The target is single-stranded DNA-binding protein.

Target sequence: MAGSLNKVLLIGRLGADPEIKQMVNGKSVARLSLATSQSWKDKTTGEKKEKTEWHRIVVFNDGLVNVVQQYLKKGAQIYVEGQIATRKWKDEQSGQDKYSTEIVIQGYNSSLTMLGGGNTGGGIQNDNTQGPANNFEDSPQTSNDMDDEIPF

Starting binder sequence: PPPPWLAAENLSEEERPRVMMRLLRMAERTGDVELRKRYLEYAVAPLDEEDAWIYRRFFMMELRERMARQQ

Folding the sequences together gives this model.
Amino acid sequence: MAGSLNKVLLIGRLGADPEIKQMVNGKSVARLSLATSQSWKDKTTGEKKEKTEWHRIVVFNDGLVNVVQQYLKKGAQIYVEGQIATRKWKDEQSGQDKYSTEIVIQGYNSSLTMLGGGNTGGGIQNDNTQGPANNFEDSPQTSNDMDDEIPF
Amino acid sequence: PPPPWLAAENLSEEERPRVMMRLLRMAERTGDVELRKRYLEYAVAPLDEEDAWIYRRFFMMELRERMARQQ
Repeated sequence: MAGSLNKVLLIGRLGADPEIKQMVNGKSVARLSLATSQSWKDKTTGEKKEKTEWHRIVVFNDGLVNVVQQYLKKGAQIYVEGQIATRKWKDEQSGQDKYSTEIVIQGYNSSLTMLGGGNTGGGIQNDNTQGPANNFEDSPQTSNDMDDEIPF
Repeated sequence: PPPPWLAAENLSEEERPRVMMRLLRMAERTGDVELRKRYLEYAVAPLDEEDAWIYRRFFMMELRERMARQQ
């Protein structure tokens, strides 16, 4: 009788185009690099601060891999439900144990959902006609500032 | 005993995927837990650690799904 839960919920943006790996059995796996960010104002200096966490995601479901391959590019915003799996290996160069924490999208308890408004990373001049200053407000809206958080 | 074609240095680039698939199928079909582990590890031995991890995880997922359907 297990009393544990292994579940991860993230909303973030892809930091690179997805990598699709073809397996020898004809099935595919997708690898994603997902950024989640916090921003705040430093009380001491008044500077805008930002902290970004990077998450390694592996998608094993063939249907979702097809969606990833067809529709997701750098900058796309997604919601994922998955579980943590840590792989361990011995680094041949240093002789030390190495670890990588992966978020695995596999099975019926997992999901990946595209959230609208994700832009491909190649459209540098998409918003250049109108750099509108929508920031007369004290609390900036995340949707209005999302291009500011993804440098090109 | 391991088949003679397991020695990866004796396989061409085209032969390696076929040998790997055969080993994965042998691991899939056996009911012997220890033999299954051995065939799976033989199949992934030539891969780097990330690819080996991916194949092990994929294999175990499919095996569990098949066993659940049969129960």

All structures and binding effects described here are computed estimates, which only experiment could confirm.

The first design made the replacement Y55->R in helix 3 of the binder, where the tyrosine lay against target M23 and V24 and hydrogen-bonded to the V24 backbone. Computed binding went down sharply, and the starting design remained the running best. No reliable bound arrangement emerged. A flexible, charged arginine was probably a poor substitute for an aromatic ring against these nonpolar side chains.

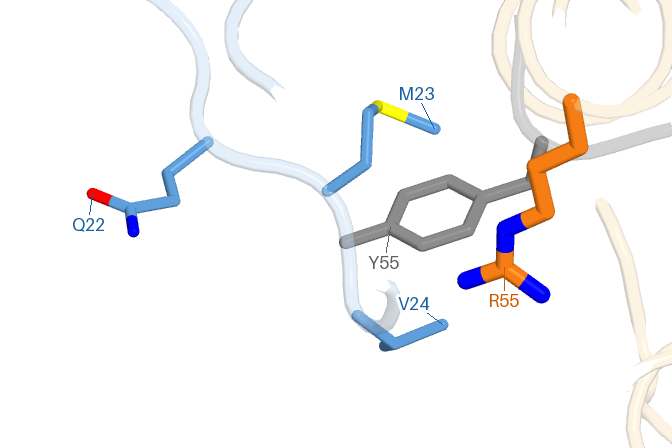
Y55->R beside target Q22, M23 and V24, with the old side chain in gray, the new one in orange and target residues in blue. Throughout, dashed lines are the polar contacts of just the one model drawn; the text counts only contacts that most of the models share.

E50->P altered a glutamate near the start of helix 3 that touched target R31 and R87 and formed a salt bridge with R31. The replacement was predicted to be severely damaging and was dropped. The binder could not be placed with confidence. Proline restricts the backbone and lacks an amide hydrogen, so it may have distorted this end of the helix.

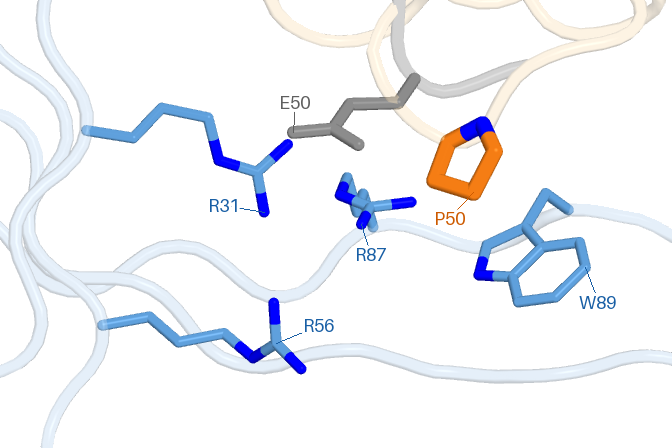
E50->P with target R31, R56, R87 and W89.

E50->A reduced the same glutamate, the partner of target R31, to a methyl side chain. This design was predicted to bind more tightly and became the running best. A50 only grazed target R31, R56 and R87, while binder D51 took up a salt bridge with R31. Binder I54 exchanged target M23 for V58, and binder F58 gained target V24, although binder M20 and M21 lost target V24 and N25, respectively. The glutamate was apparently dispensable when its neighbor could pair with R31, which suggests that proline's penalty came from its ring rather than from the missing charge.

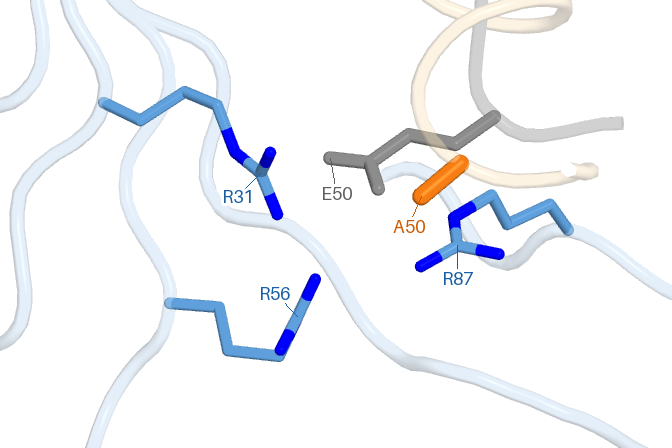
E50->A with target R31, R56 and R87.

With A50 in place, M20->V changed a helix 1 methionine that now had no lasting contact with the target. Computed binding went down, and methionine was retained. Valine made no steady contact either, but the binder shifted, separating its I54, F58 and M61 from target V58, V24 and F60, respectively. A β-branched residue suits a helix less well and may have disturbed the binding face indirectly.

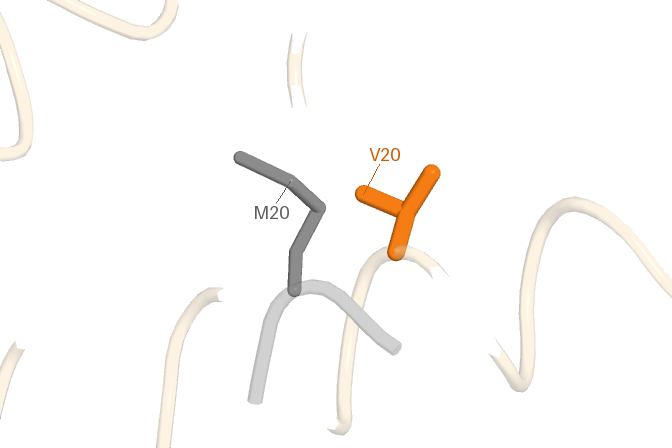
M20->V, with the old binder laid onto the new pose and no target residue near enough to draw.

P17->E replaced a helix 1 proline that rested on target M23. It was computed to be unfavorable and was not kept. The glutamate lay against target V24, and some earlier contacts returned, including the hydrogen bond from binder Y55 to the V24 backbone. However, binder I54, F58 and M61 again lost target V58, V24 and F60. That nonpolar packing was perhaps worth more than the contacts regained.

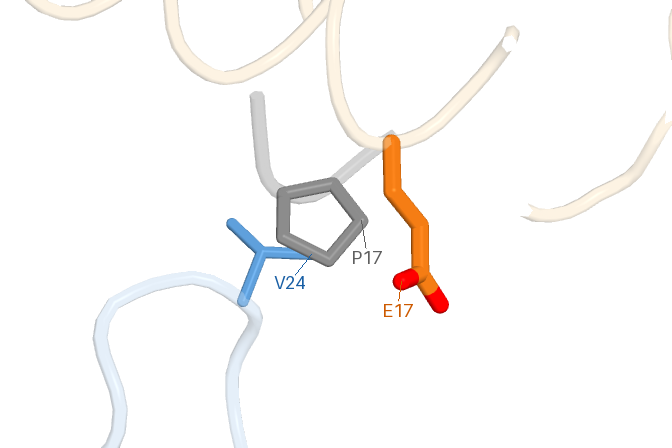
P17->E near target V24, with the old binder laid onto the new pose.

Y55->R was then made in the A50 background, where the tyrosine leaned on target M23. The design was predicted to bind far more weakly than the running best and was discarded. Once more, no dependable complex emerged. Since the tyrosine had no hydrogen bond to target V24 here, the result pointed to the value of the ring's packing.

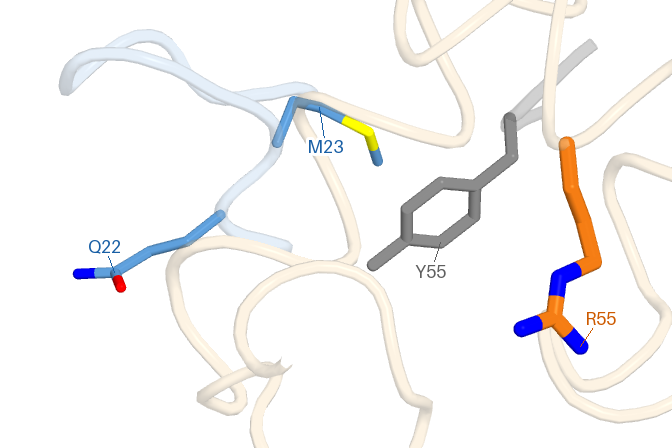
Y55->R near target Q22 and M23, with the variant laid onto the earlier pose.

R57->L exchanged a helix 3 arginine that lay along target F60 and V104 and hydrogen-bonded to target Q106. Computed binding went down steeply, so arginine stayed. Leucine kept only the contact with F60. The site seemed to need arginine's combination of a long aliphatic stem for packing and a polar tip for hydrogen bonding.

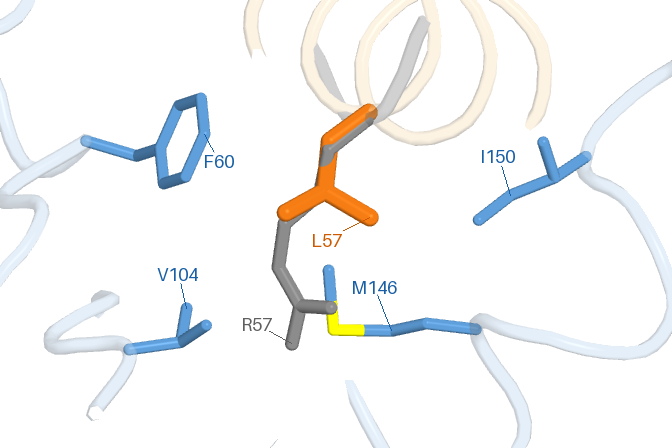
R57->L with target F60, V104, M146 and I150, the old binder being laid onto the new pose.

P17->D put a short acidic side chain in place of the binder proline that touched target M23. The replacement was predicted to be damaging and was set aside. Aspartate met target V24 as the binder moved. Binder M20 and Y55 gained contacts with V24, but binder F58 lost its own, and binder E62 no longer packed against target K27. As with glutamate, removing proline appeared to change how helix 3 was seated.

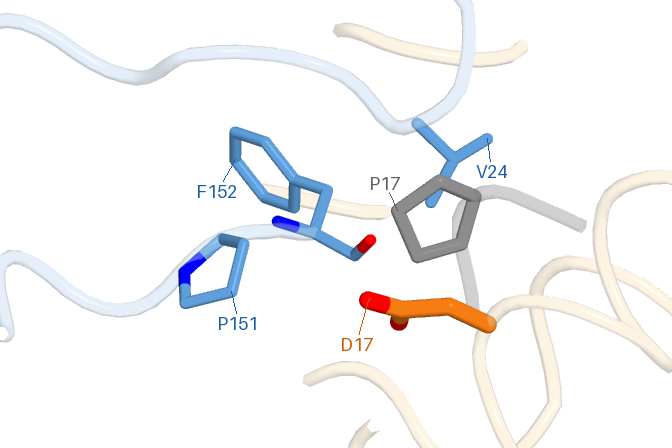
P17->D with target V24, P151 and F152, the old binder being laid onto the new pose.

E49->I changed a helix 3 glutamate that lay against target R87 and W89 and formed a salt bridge with R87. This design was predicted to bind more weakly and was not carried forward. The binder shifted, and isoleucine touched target P140 instead, while helix 1 gained contacts with target Q22, M23 and V24. These gains apparently did not repay the loss of the charge pair and its surrounding packing.

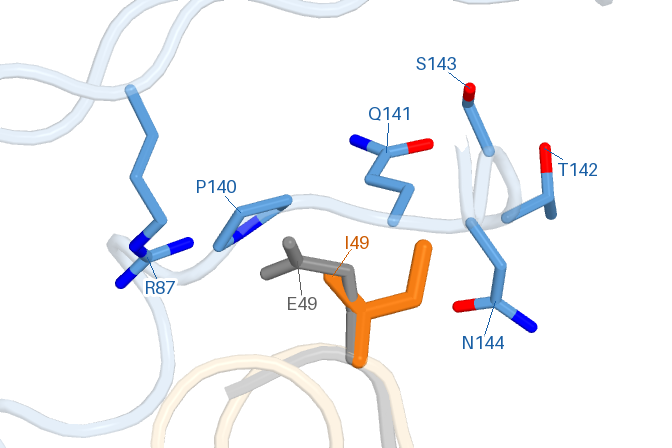
E49->I with target R87 and P140 through N144, the old binder being laid onto the new pose.

D51->H replaced the helix 3 aspartate that formed salt bridges with both target K21 and R31. It was computed to be highly unfavorable, and the running best stood. No convincing placement of the binder was found. Histidine is bulkier and mostly neutral, and presumably could not hold two positive side chains as a carboxylate did.

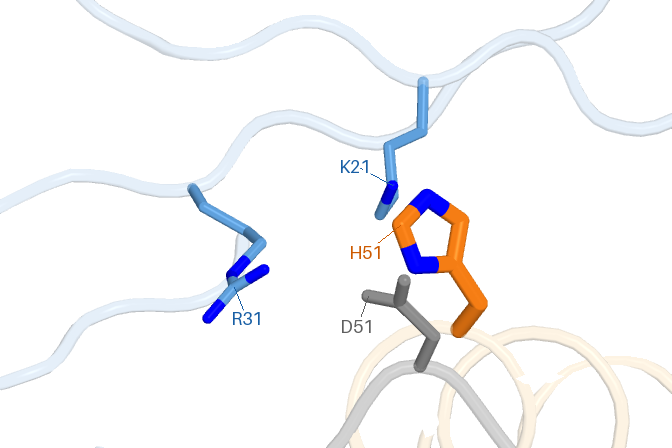
D51->H near target K21 and R31, with the variant laid onto the earlier pose.

R57->P removed the binder arginine that contacted target F60, V104 and Q106. The design was predicted to bind much more weakly and was rejected. Its position on the target was uncertain. Like leucine, proline lacked arginine's reach and hydrogen-bonding tip, and in the middle of helix 3 it probably disrupted the backbone as well.

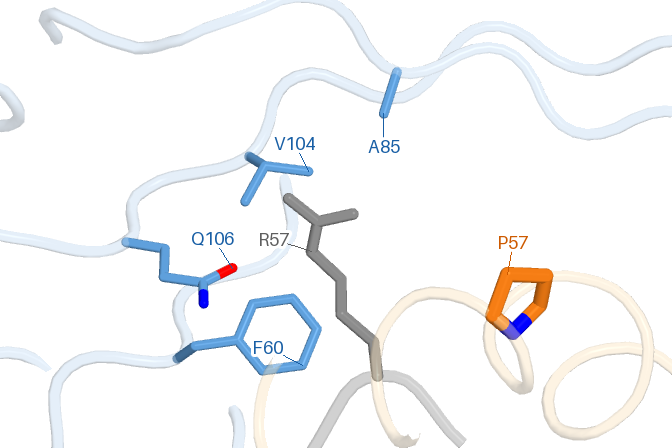
R57->P near target F60, A85, V104 and Q106, with the variant laid onto the earlier pose.

L24->K altered a helix 1 leucine with no persistent target contact. Computed binding went down greatly, and leucine was retained. No reliable complex was available to explain why. The leucine may help the binder's helices pack together, a role that a charged lysine would fill poorly.

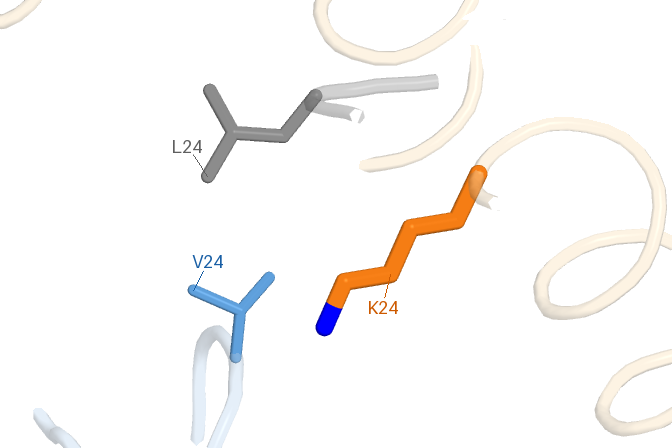
Binder L24->K near target V24, with the variant laid onto the earlier pose.

P17->V introduced a branched, nonpolar residue where the binder proline met target M23. It was predicted to be strongly damaging and was not adopted. Valine touched target V24, the binder moved, and its I54 lost target V58, changes that hardly explained the size of the effect. Since acidic and nonpolar replacements alike fell short, proline's constrained backbone was the likeliest asset at this position.

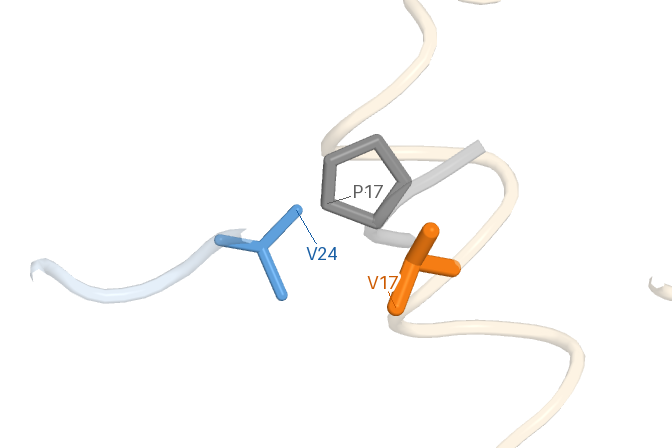
P17->V near target V24, with the old binder laid onto the new pose.

M21->E placed an acid in helix 1, where methionine had rested against target V24. Computed binding went up, making this design the running best. Glutamate only brushed V24, while binder P17 gained contacts with target Q22 and V24. A side chain that prefers water may have left room for the proline to settle against this target strand.

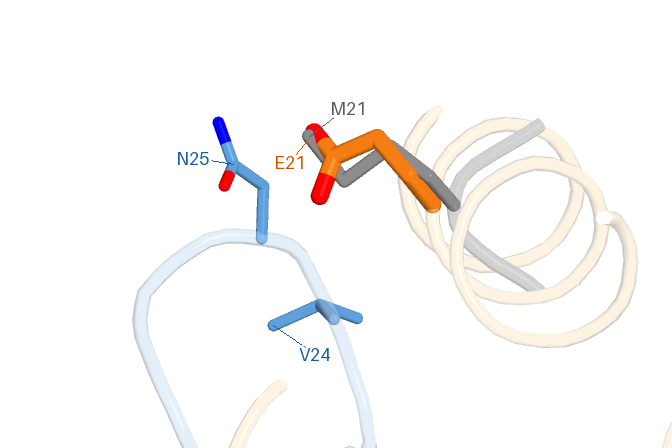
M21->E with target V24 and N25.

In the design carrying A50 and E21, E49->Y replaced the glutamate that paired with target R87 and touched target W89. The replacement was computed to be unfavorable and was left out. Tyrosine kept contact with both residues and hydrogen-bonded to the backbone of target K88, and binder W53 gained target V104. However, the salt bridge disappeared, and binder R69 came near the like-charged target K27. Together with the isoleucine result, this suggested that negative charge mattered more at position 49 than added packing.

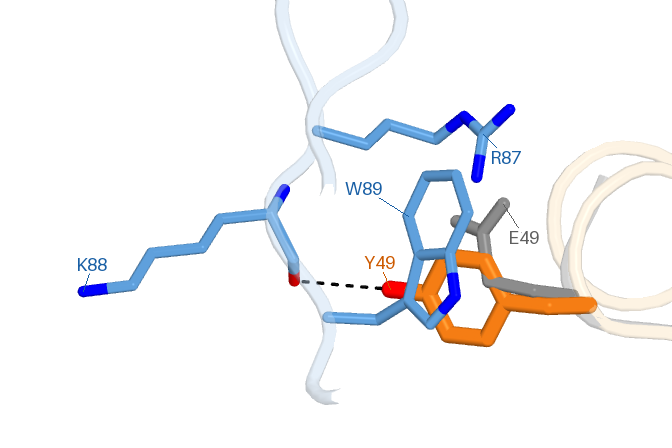
E49->Y with target R87, K88 and W89, the old binder being laid onto the new pose.

K37->R exchanged one basic residue for another at a helix 2 position with no steady target contact. It was predicted to be advantageous and joined the running best. Arginine made no lasting contact either, so the interface did not explain the gain. An effect on the binder's own fold was possible.

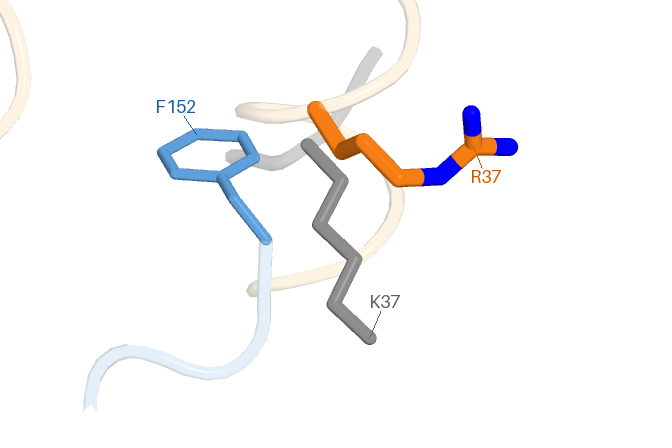
K37->R with target F152, the old binder being laid onto the new pose.

The best design overall carried M21->E + K37->R + E50->A and was predicted to bind far more tightly than the starting design, with a confidently modelled interface.

Final binder sequence: PPPPWLAAENLSEEERPRVMERLLRMAERTGDVELRRRYLEYAVAPLDEADAWIYRRFFMMELRERMARQQ

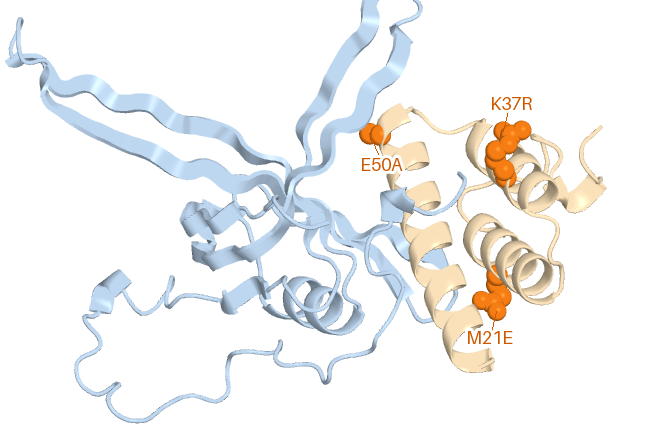
The whole final complex, with the target in pale blue, the binder in pale orange and the side chains that differ from the start as orange spheres.

For this target, the predictions favored a binder whose helix 3 presented a nonpolar center flanked by acids. Binder I54, Y55, F58 and M61 covered the patch around target M23, V29, V58 and F60, while binder W53 lay against target A85, R87 and E102. Of these binder residues only Y55 was varied, and its aromatic ring was much preferred to arginine. Position 57 favored arginine, which reached target F60, V104 and Q106. Acids were preferred at binder position 49, facing target R87, and at 51, facing target K21 and R31, and the untested binder E62 paired with target K27.

Around this core, the predictions favored a small alanine at binder position 50, proline at 17, glutamate at 21 and, for unclear reasons, arginine at 37. They argued against proline at 50 or 57, against trading the salt bridges at 49 and 51 for bulk, and against assuming that binder residues such as M20 and L24 were free to change because they made no steady contact with the target.